Annotated walk-through: a helical minibinder on the lysine-rich face of a DUF465 domain

A helical surface that is both greasy and strongly charged is awkward to bind. Here the target offers a strip of hydrophobic and aromatic side chains, but lysines crowd around it, an acidic residue interrupts it, and arginines lie towards one end. A binder has to cover the greasy parts without stranding the charges. The target is a DUF465 domain-containing protein from Acidobacteriota bacterium, and the binder is a 93-residue minibinder. The structures and the binding outcomes below are all computed from predicted interfaces; nothing has been measured.

Target sequence: MAMSVLIGETEAREQLMASNEEFRRLAAEHQVYAEQLEKLTHRSHLSEEEKLQEITLKKKKLMLKDQMYSIVQRHRRQAEVQSR

Starting binder sequence: SEEEAERIPPEDRAIGLSYLRNFLPRFVRDNFGLDLAGLAGPGEEDEDFVIKLLASLSPEQLEETVAVFEADDDADLRLLFFAAVAKAIRRAQ

Backbone model:
């Protein structure tokens, strides 16, 4: 018996990348922070300023993750309502 | 593992636990209709609140929450979350 089905997280992200400008901006910003963070995380010696930058980038990256998560869940709920 | 979570540098642990402390009440509200933000006691450590919140979930609710973090690409976040799950299960026993 077929029941109500939510689209998956991956499908929702793909749809949002195609259709939602705000989501694309957030994803691009997240990638920039991830790249900057990778350069810092693998070094054995960081200045005090670089250590603060690393912490700041981790916090900003998590903030973007949270914002994107909220958009994805709203999209999934909207798709569920439409499929009913 | 809990051992791997213990090796996370203290500042990184604090960042990840703060994220979980703020994320989980919203997740359970949005997905299970549970209002658990008030579960936090005054001055309660982030990890202790996270453990208490997870311990309050039904097995089915916990399983659904676990699936979210199994798919998460942040290794520190996964380690911290699953360490908290293990502690929550022991507390509920």
């Amino acid at each position: 018996m077929a029941m109500s089905v939510l689209i998956g997280e991956t499908e929702a992200r793909e749809q949002l990348m195609a259709s939602n400008e705000e989501f694309r901006r957030l994803a691009a910003e997240h990638q920039v922070y991830a790249e900057q963070l990778e350069k810092l995380t693998h070094r054995s010696h960081l200045s005090e300023e670089e250590k603060l930058q690393e912490i700041t980038l981790k916090k900003k990256k998590l903030m973007l993750k949270d914002q994107m998560y909220s958009i994805v869940q709203r999209h999934r709920r909207q798709a569920e309502v439409q499929s009913r | 593992s809990e051992e791997e979570a213990e090796r996370i540098p203290p500042e990184d642990r604090a960042i990840g636990l703060s994220y979980l402390r703020n994320f989980l009440p919203r997740f359970v509200r949005d997905n299970f209709g549970l209002d658990l933000a008030g579960l936090a006691g005054p001055g309660e450590e982030d990890e202790d609140f996270v453990i208490k919140l997870l311990a309050s979930l039904s097995p089915e609710q916990l399983e659904e929450t676990v699936a979210v973090f199994e798919a998460d690409d942040d290794a520190d976040l996964r380690l911290l979350f699953f360490a908290a799950v293990a502690k929550a299960i022991r507390r509920a026993q």

On the target, I55, L62 and Y69 supply much of the greasy strip, K58, K59, K61 and K65 the positive charge, and D66 the acidic interruption. R76 and R77 lie further along, and the N-terminal stretch from M1 to L6 is also within reach. The starting binder reaches this surface mainly through helix 2. Its I15 touches I55 and K59, its Y19 lies against L62, K65 and D66, and its F23 meets Y69. Binder D12 and R26 form salt bridges with K58 and D66, while loop residues D72 and D73 pair with K65. Each mutant below is compared with the running best, which at first is this starting design.

The first mutation is L77M, on helix 5 of the binder. Seemingly, the mutant's predicted affinity for the target is about the same as that of the running best, which stays as it is. L77 rests on target K65, whereas M77 rests on L62, and binder D73 loses its salt bridge with K65. One flexible hydrophobic side chain replaces another, which may be why so little changes.

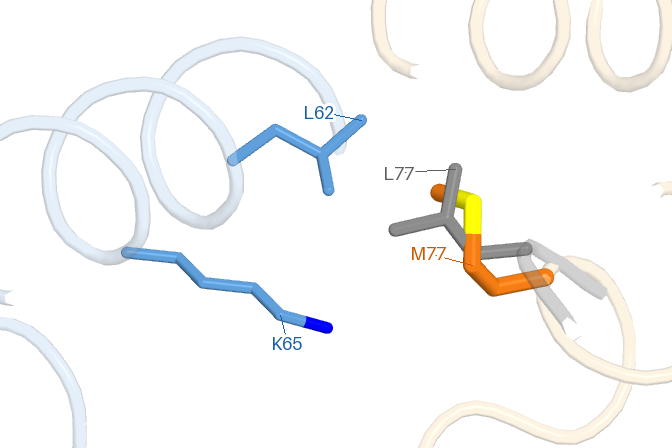
Close-up of L77M, with the old side chain gray, the new one orange, and target residues L62 and K65 blue. Dashes in these pictures mark polar contacts in a single prediction; the discussion ignores those that don't recur across predictions.

Next comes I15F, on helix 2. On the matter of I15F, predicted binding suffers, and the mutation is not kept. I15 touches target I55 and K59; F15 keeps K59 and gains L62 but loses I55. Binder D73 gains a salt bridge with K61, while L77 leaves K65. The larger aromatic ring probably suits the spot beside I55 less well than isoleucine does.

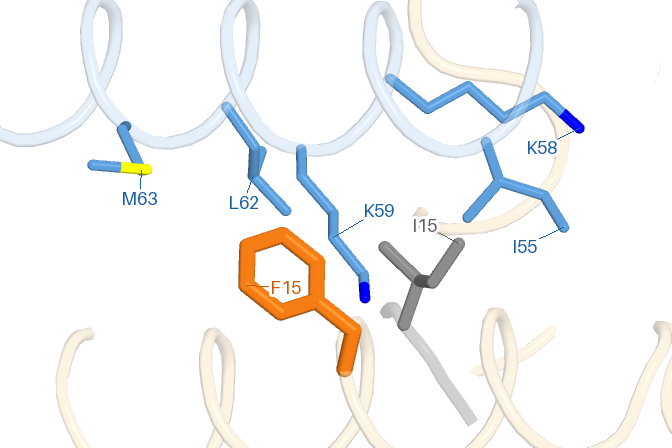
Close-up of I15F, showing the old and new side chains near target residues I55, K58, K59, L62 and M63.

F23I/D30N/D72Y changes two helix 2 positions and one loop position. Comment attached to this mutant: it seems to hurt predicted binding badly, so the running best stands. Before the change, F23 covers target Y69, D30 comes only marginally near R77, and D72 pairs with K65. Afterwards the model settles on no reliable placement for the binder, so there are no new contacts to read. Losing an aromatic side chain and two negative charges could plausibly hurt on this surface, but the three effects cannot be separated.

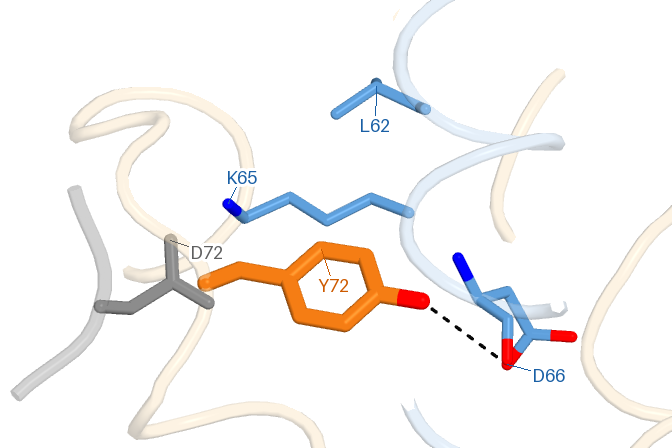
Close-up of the D72Y part of the mutant, with target residues L62, K65 and D66.

R7N/D48E/K52R alters helix 1 once and helix 3 twice. The combination appears beneficial to predicted binding and becomes the new running best. None of the three positions has a lasting contact with the target, before or after, so the contacts do not explain the gain, nor does anything show which mutation matters.

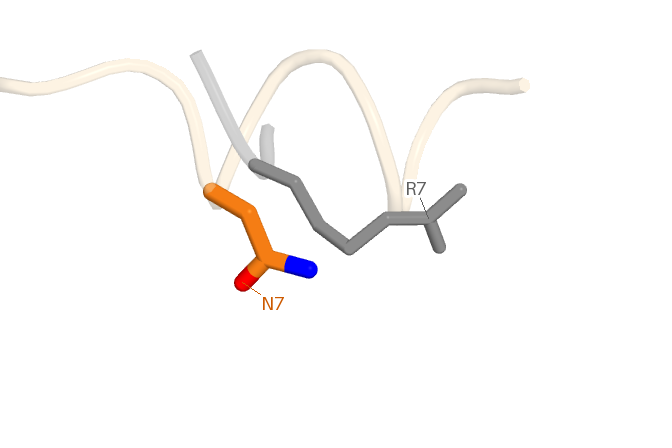
Close-up of the R7N part of the mutant, where no target residue is close enough to be drawn.

R26Q returns to helix 2. Were the binder to take on R26Q, the predicted result would be a loss of binding; the mutation is dropped. R26 forms a salt bridge with target D66, and Q26 still reaches D66 with a hydrogen bond. Glutamine is polar but uncharged, so the missing positive charge is the likely cost.

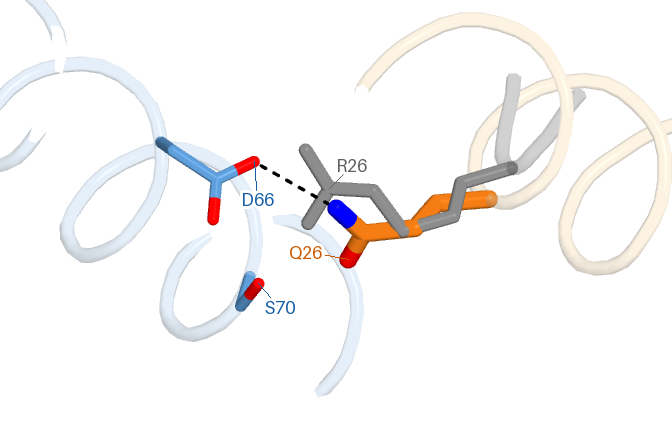
Close-up of R26Q, with target residues D66 and S70.

G16Y puts a large side chain on helix 2 where there was none. Seemingly, this mutant's predicted affinity is higher than that of the running best, and Y16 is carried forward. G16 makes no steady contact with the target, while Y16 lies against K58 and L62. The likely benefit is extra aromatic surface covering L62.

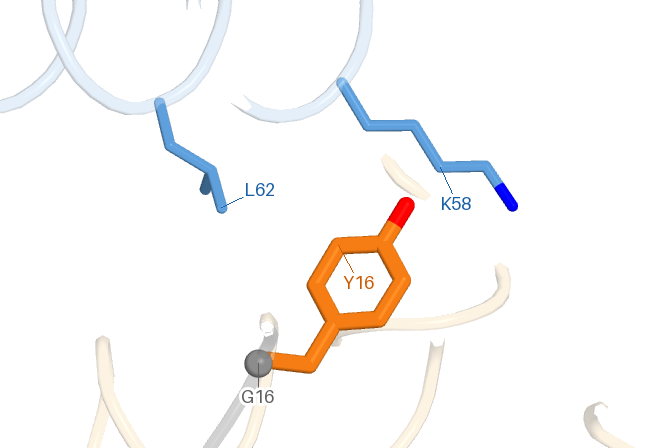
Close-up of G16Y, with target residues K58 and L62.

A71L enlarges a small side chain on helix 4. On the matter of A71L, predicted binding improves, and this mutant is the new running best. A71 has no steady partner, but L71 covers target L6. Contacts also appear elsewhere: binder F27 and N31 now meet V5, and D30 meets Q73. A larger hydrophobic side chain facing L6 probably helps anchor the target's N-terminal stretch.

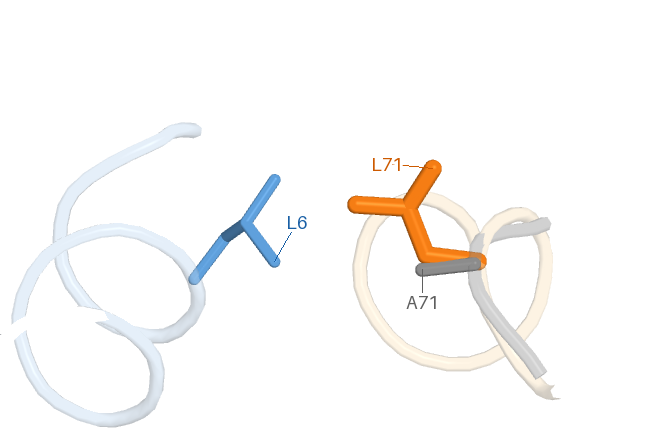
Close-up of A71L, with target residue L6.

L71Y tests an aromatic side chain at that same helix 4 position. Comment attached to L71Y: it seems not to matter for predicted binding, so L71 stays. Y71 still covers target L6, and nearby binder V68 gains contact with V5. Both side chains are large enough to cover L6, which may explain the tie.

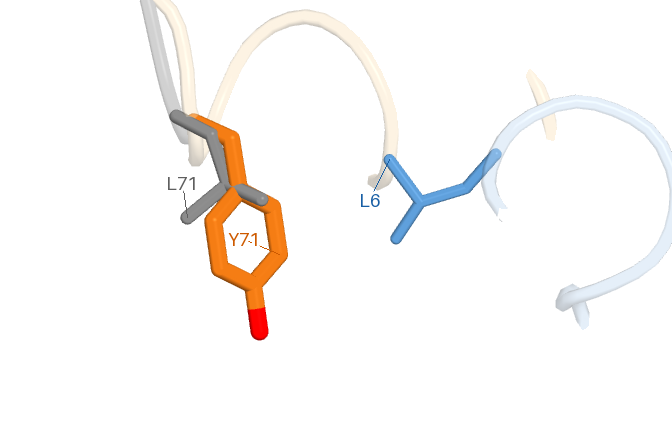
Close-up of L71Y, with target residue L6.

D73E lengthens an acidic side chain in the loop before helix 5. It appears inconsequential for predicted binding, and D73 is retained. In the running best, D73 forms salt bridges with target K61 and K65. E73 keeps both and adds contact and a hydrogen bond with H30. The negative charge is conserved, which probably matters more here than the added reach.

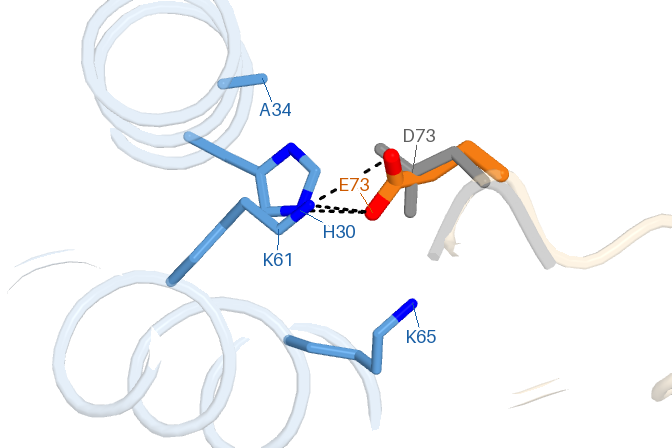
Close-up of D73E, with target residues H30, A34, K61 and K65.

Y16R/E60R/A67G combines a helix 2 mutation with two on helix 4. Were the binder to take on all three, the predicted result would be a large loss of binding, and none is kept. Y16 covers target L62, but R16 makes only faint contact with K58 and L62. E60 and A67 lose their slight contacts with the N-terminal stretch. Binder R26 also loses Y69 and S70, and F27 loses V5, although I15 and Y19 gain contacts. Placing arginine near K58 probably adds repulsion, but the other two mutations may share the blame.

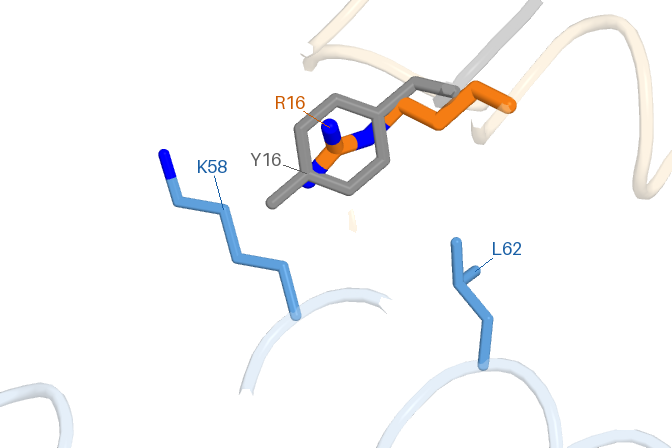
Close-up of the Y16R part of the mutant, with target residues K58 and L62.

E63I swaps a charged side chain for a greasy one on helix 4. Seemingly, the mutant's predicted affinity is about the same as that of the running best, so E63 remains. E63 touches target A2, while I63 has no steady contact. That single contact with a small residue probably contributes little.

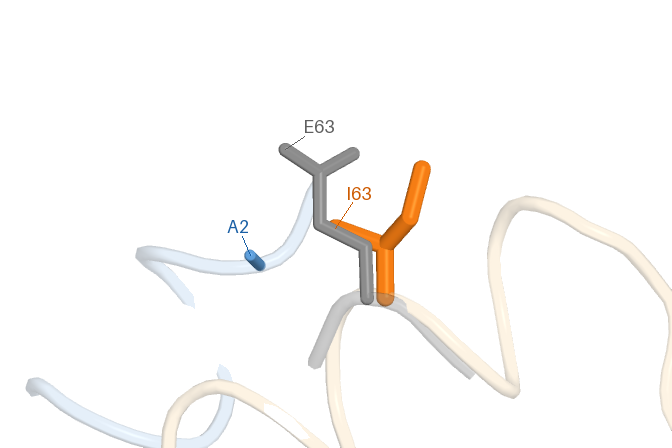
Close-up of E63I, with target residue A2.

F23Y/D30E/F32Q places three mutations along helix 2. On the matter of this mutant, predicted binding suffers heavily, and the running best is unchanged. Y23 still covers target Y69. E30 keeps the salt bridge with R77 but loses D30's hydrogen bond to Y69 and its contact with Q73. Q32 gives up a faint contact with V5, and binder F27, N31 and E64 also lose V5. The weakened hold on V5 may contribute, though no one mutation can be singled out.

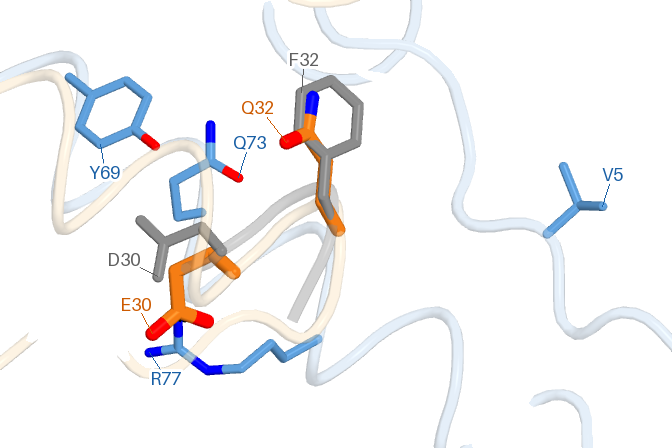
Close-up of the D30E and F32Q parts of the mutant, with target residues V5, Y69, Q73 and R77.

Y16L/Y19W/N31L makes three larger or greasier choices at helix 2 positions, apart from the smaller L16. Comment attached to this mutant: it seems not to matter for predicted binding, and it is not carried forward. L16 still covers target L62. W19 keeps L62 and K65 and adds D66, Y69 and a hydrogen bond to the backbone of L62. L31 trades N31's contact with V5 and hydrogen bond to R76 for contacts with L6, Q73 and R76. The binder shifts as a whole, and R26 loses Y69 and S70, so gains and losses may offset each other.

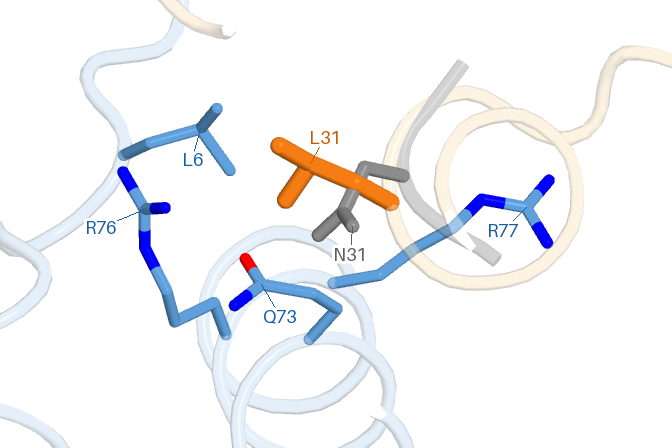
Close-up of the N31L part of the mutant, with the old binder laid onto the new pose and target residues L6, Q73, R76 and R77.

R26F replaces the helix 2 arginine with an aromatic side chain. It appears strongly detrimental to predicted binding, and R26 stays. R26 holds target D66 by a salt bridge, lies on Y69 and hydrogen-bonds to S70; F26 keeps only a weak touch on Y69. Phenylalanine cannot answer the charge of D66, which is the likeliest reason for the fall.

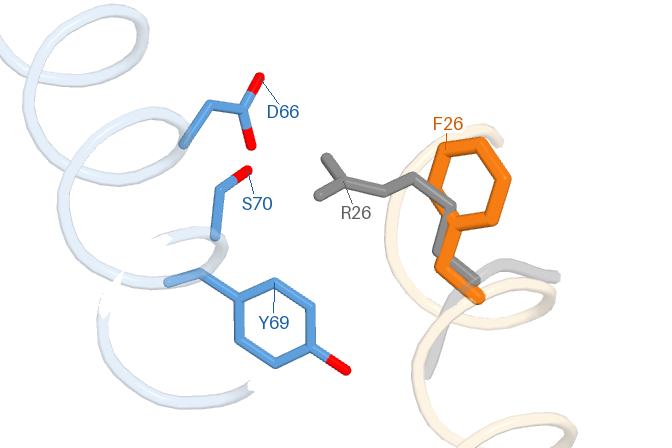
Close-up of R26F, with target residues D66, Y69 and S70.

D12P/E63D/L71K spans helix 2 and helix 4. Were the binder to take on these mutations, the predicted result would be a loss of binding, so they are set aside. P12 still touches target K58, and also I55, but cannot form D12's salt bridge. D63 loses A2, and K71 exchanges L6 for slight contact with T10. Losing a negative charge near K58 and a greasy side chain on L6 may both count, but their shares are unknown.

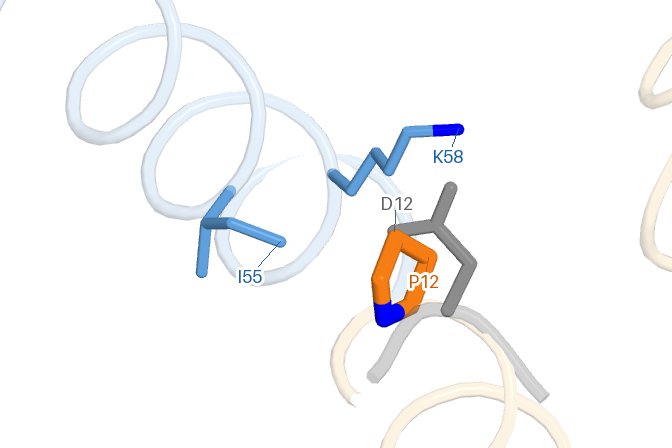
Close-up of the D12P part of the mutant, with target residues I55 and K58.

Y19K puts a lysine in the middle of helix 2. Seemingly, the mutant's predicted affinity is far lower than that of the running best, which keeps Y19. Y19 covers target L62 and K65. K19 retains L62 and forms a salt bridge with D66, but binder R26 loses its own bridge to D66, and F27 loses V5 and Y69. A positive charge beside K65, in place of an aromatic ring, is probably unfavorable.

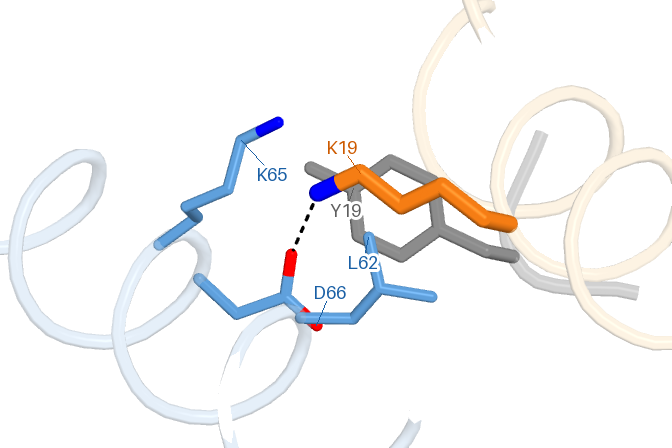
Close-up of Y19K, with target residues L62, K65 and D66.

E64M replaces an acidic side chain on helix 4. On the matter of E64M, predicted binding suffers, and E64 is kept. E64 touches target A2 and V5 and hydrogen-bonds to the backbone of S4 and V5. M64 touches M1, A2 and V5 but has no such hydrogen bonds. Their loss probably outweighs the added greasy contact.

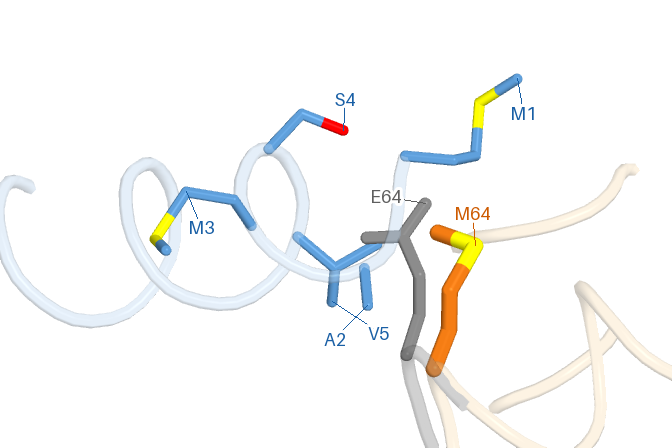
Close-up of E64M, with target residues M1, A2, M3, S4 and V5.

E11A trims a side chain near the start of helix 2. Comment attached to E11A: it seems not to matter for predicted binding, and E11 stays. Both E11 and A11 make only slight contact with target I55, so there is little to lose.

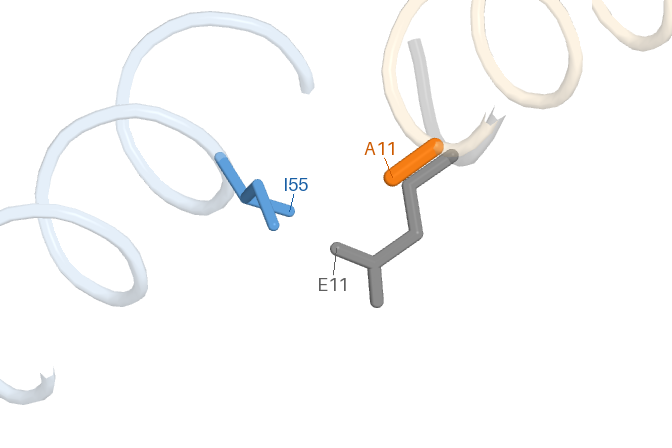
Close-up of E11A, with target residue I55.

E63S puts a small polar side chain on helix 4. It appears inconsequential for predicted binding, so the running best is unchanged. E63 rests on target A2, and S63 only grazes it. As this contact is small, weakening it probably costs little.

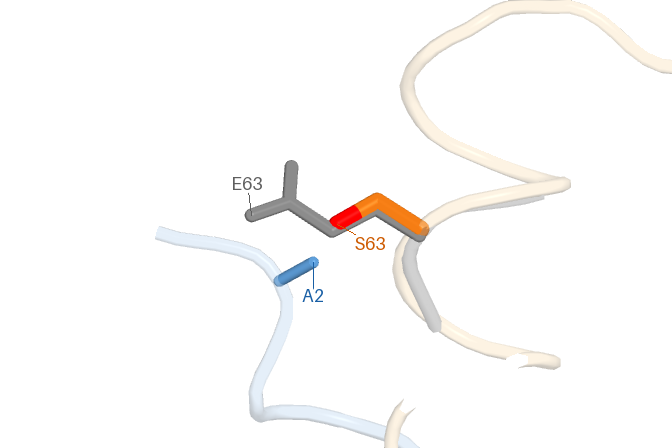
Close-up of E63S, with target residue A2.

The overall best is therefore the mutant completed by A71L, which carries R7N/D48E/K52R, G16Y and A71L together. Its predicted binding is far better than that of the starting design.

Final binder sequence: SEEEAENIPPEDRAIYLSYLRNFLPRFVRDNFGLDLAGLAGPGEEDEEFVIRLLASLSPEQLEETVAVFELDDDADLRLLFFAAVAKAIRRAQ

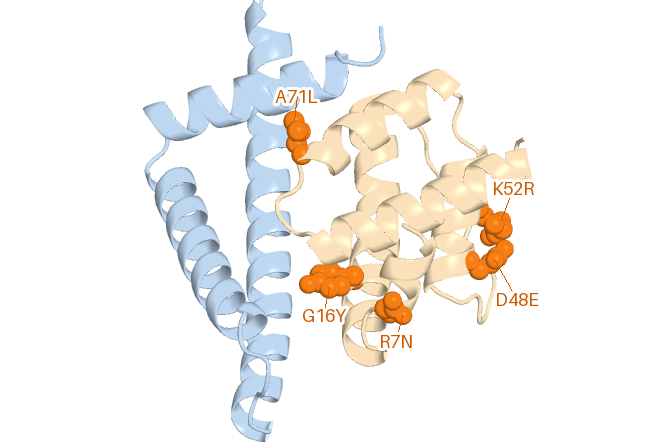
The whole final complex, with the target pale blue, the binder pale orange, and the side chains that differ from the start shown as orange spheres.

What does this target want from a binder? Along helix 2, the predictions favor isoleucine at position 15 beside target I55, and a hydrophobic or aromatic side chain at 16 over L62. Y19 suits L62 and K65; tryptophan is tolerated there in a combination, but lysine is strongly disfavored. F23 covers Y69, though its replacements were only tried alongside other mutations. R26 is the clearest charged anchor: both glutamine and phenylalanine weaken predicted binding, so D66 seems to want a full positive charge.

Acidic side chains suit the lysines and arginines. At 73, either aspartate or glutamate serves K61 and K65. D12 facing K58, D72 facing K65 and D30 facing R77 fit the same pattern, but the evidence for them comes from combined mutations.

On helix 4, the predictions favor a large hydrophobic or aromatic side chain at 71 against L6, and glutamate at 64, where it can hydrogen-bond to the backbone of S4 and V5. Positions 11 and 63 look more permissive. The main things to avoid are extra positive charge facing the lysines, loss of the charge that answers D66, and trading E64's hydrogen bonds for grease. The gain from R7N/D48E/K52R is a reminder that some predicted improvements have no explanation in the contacts.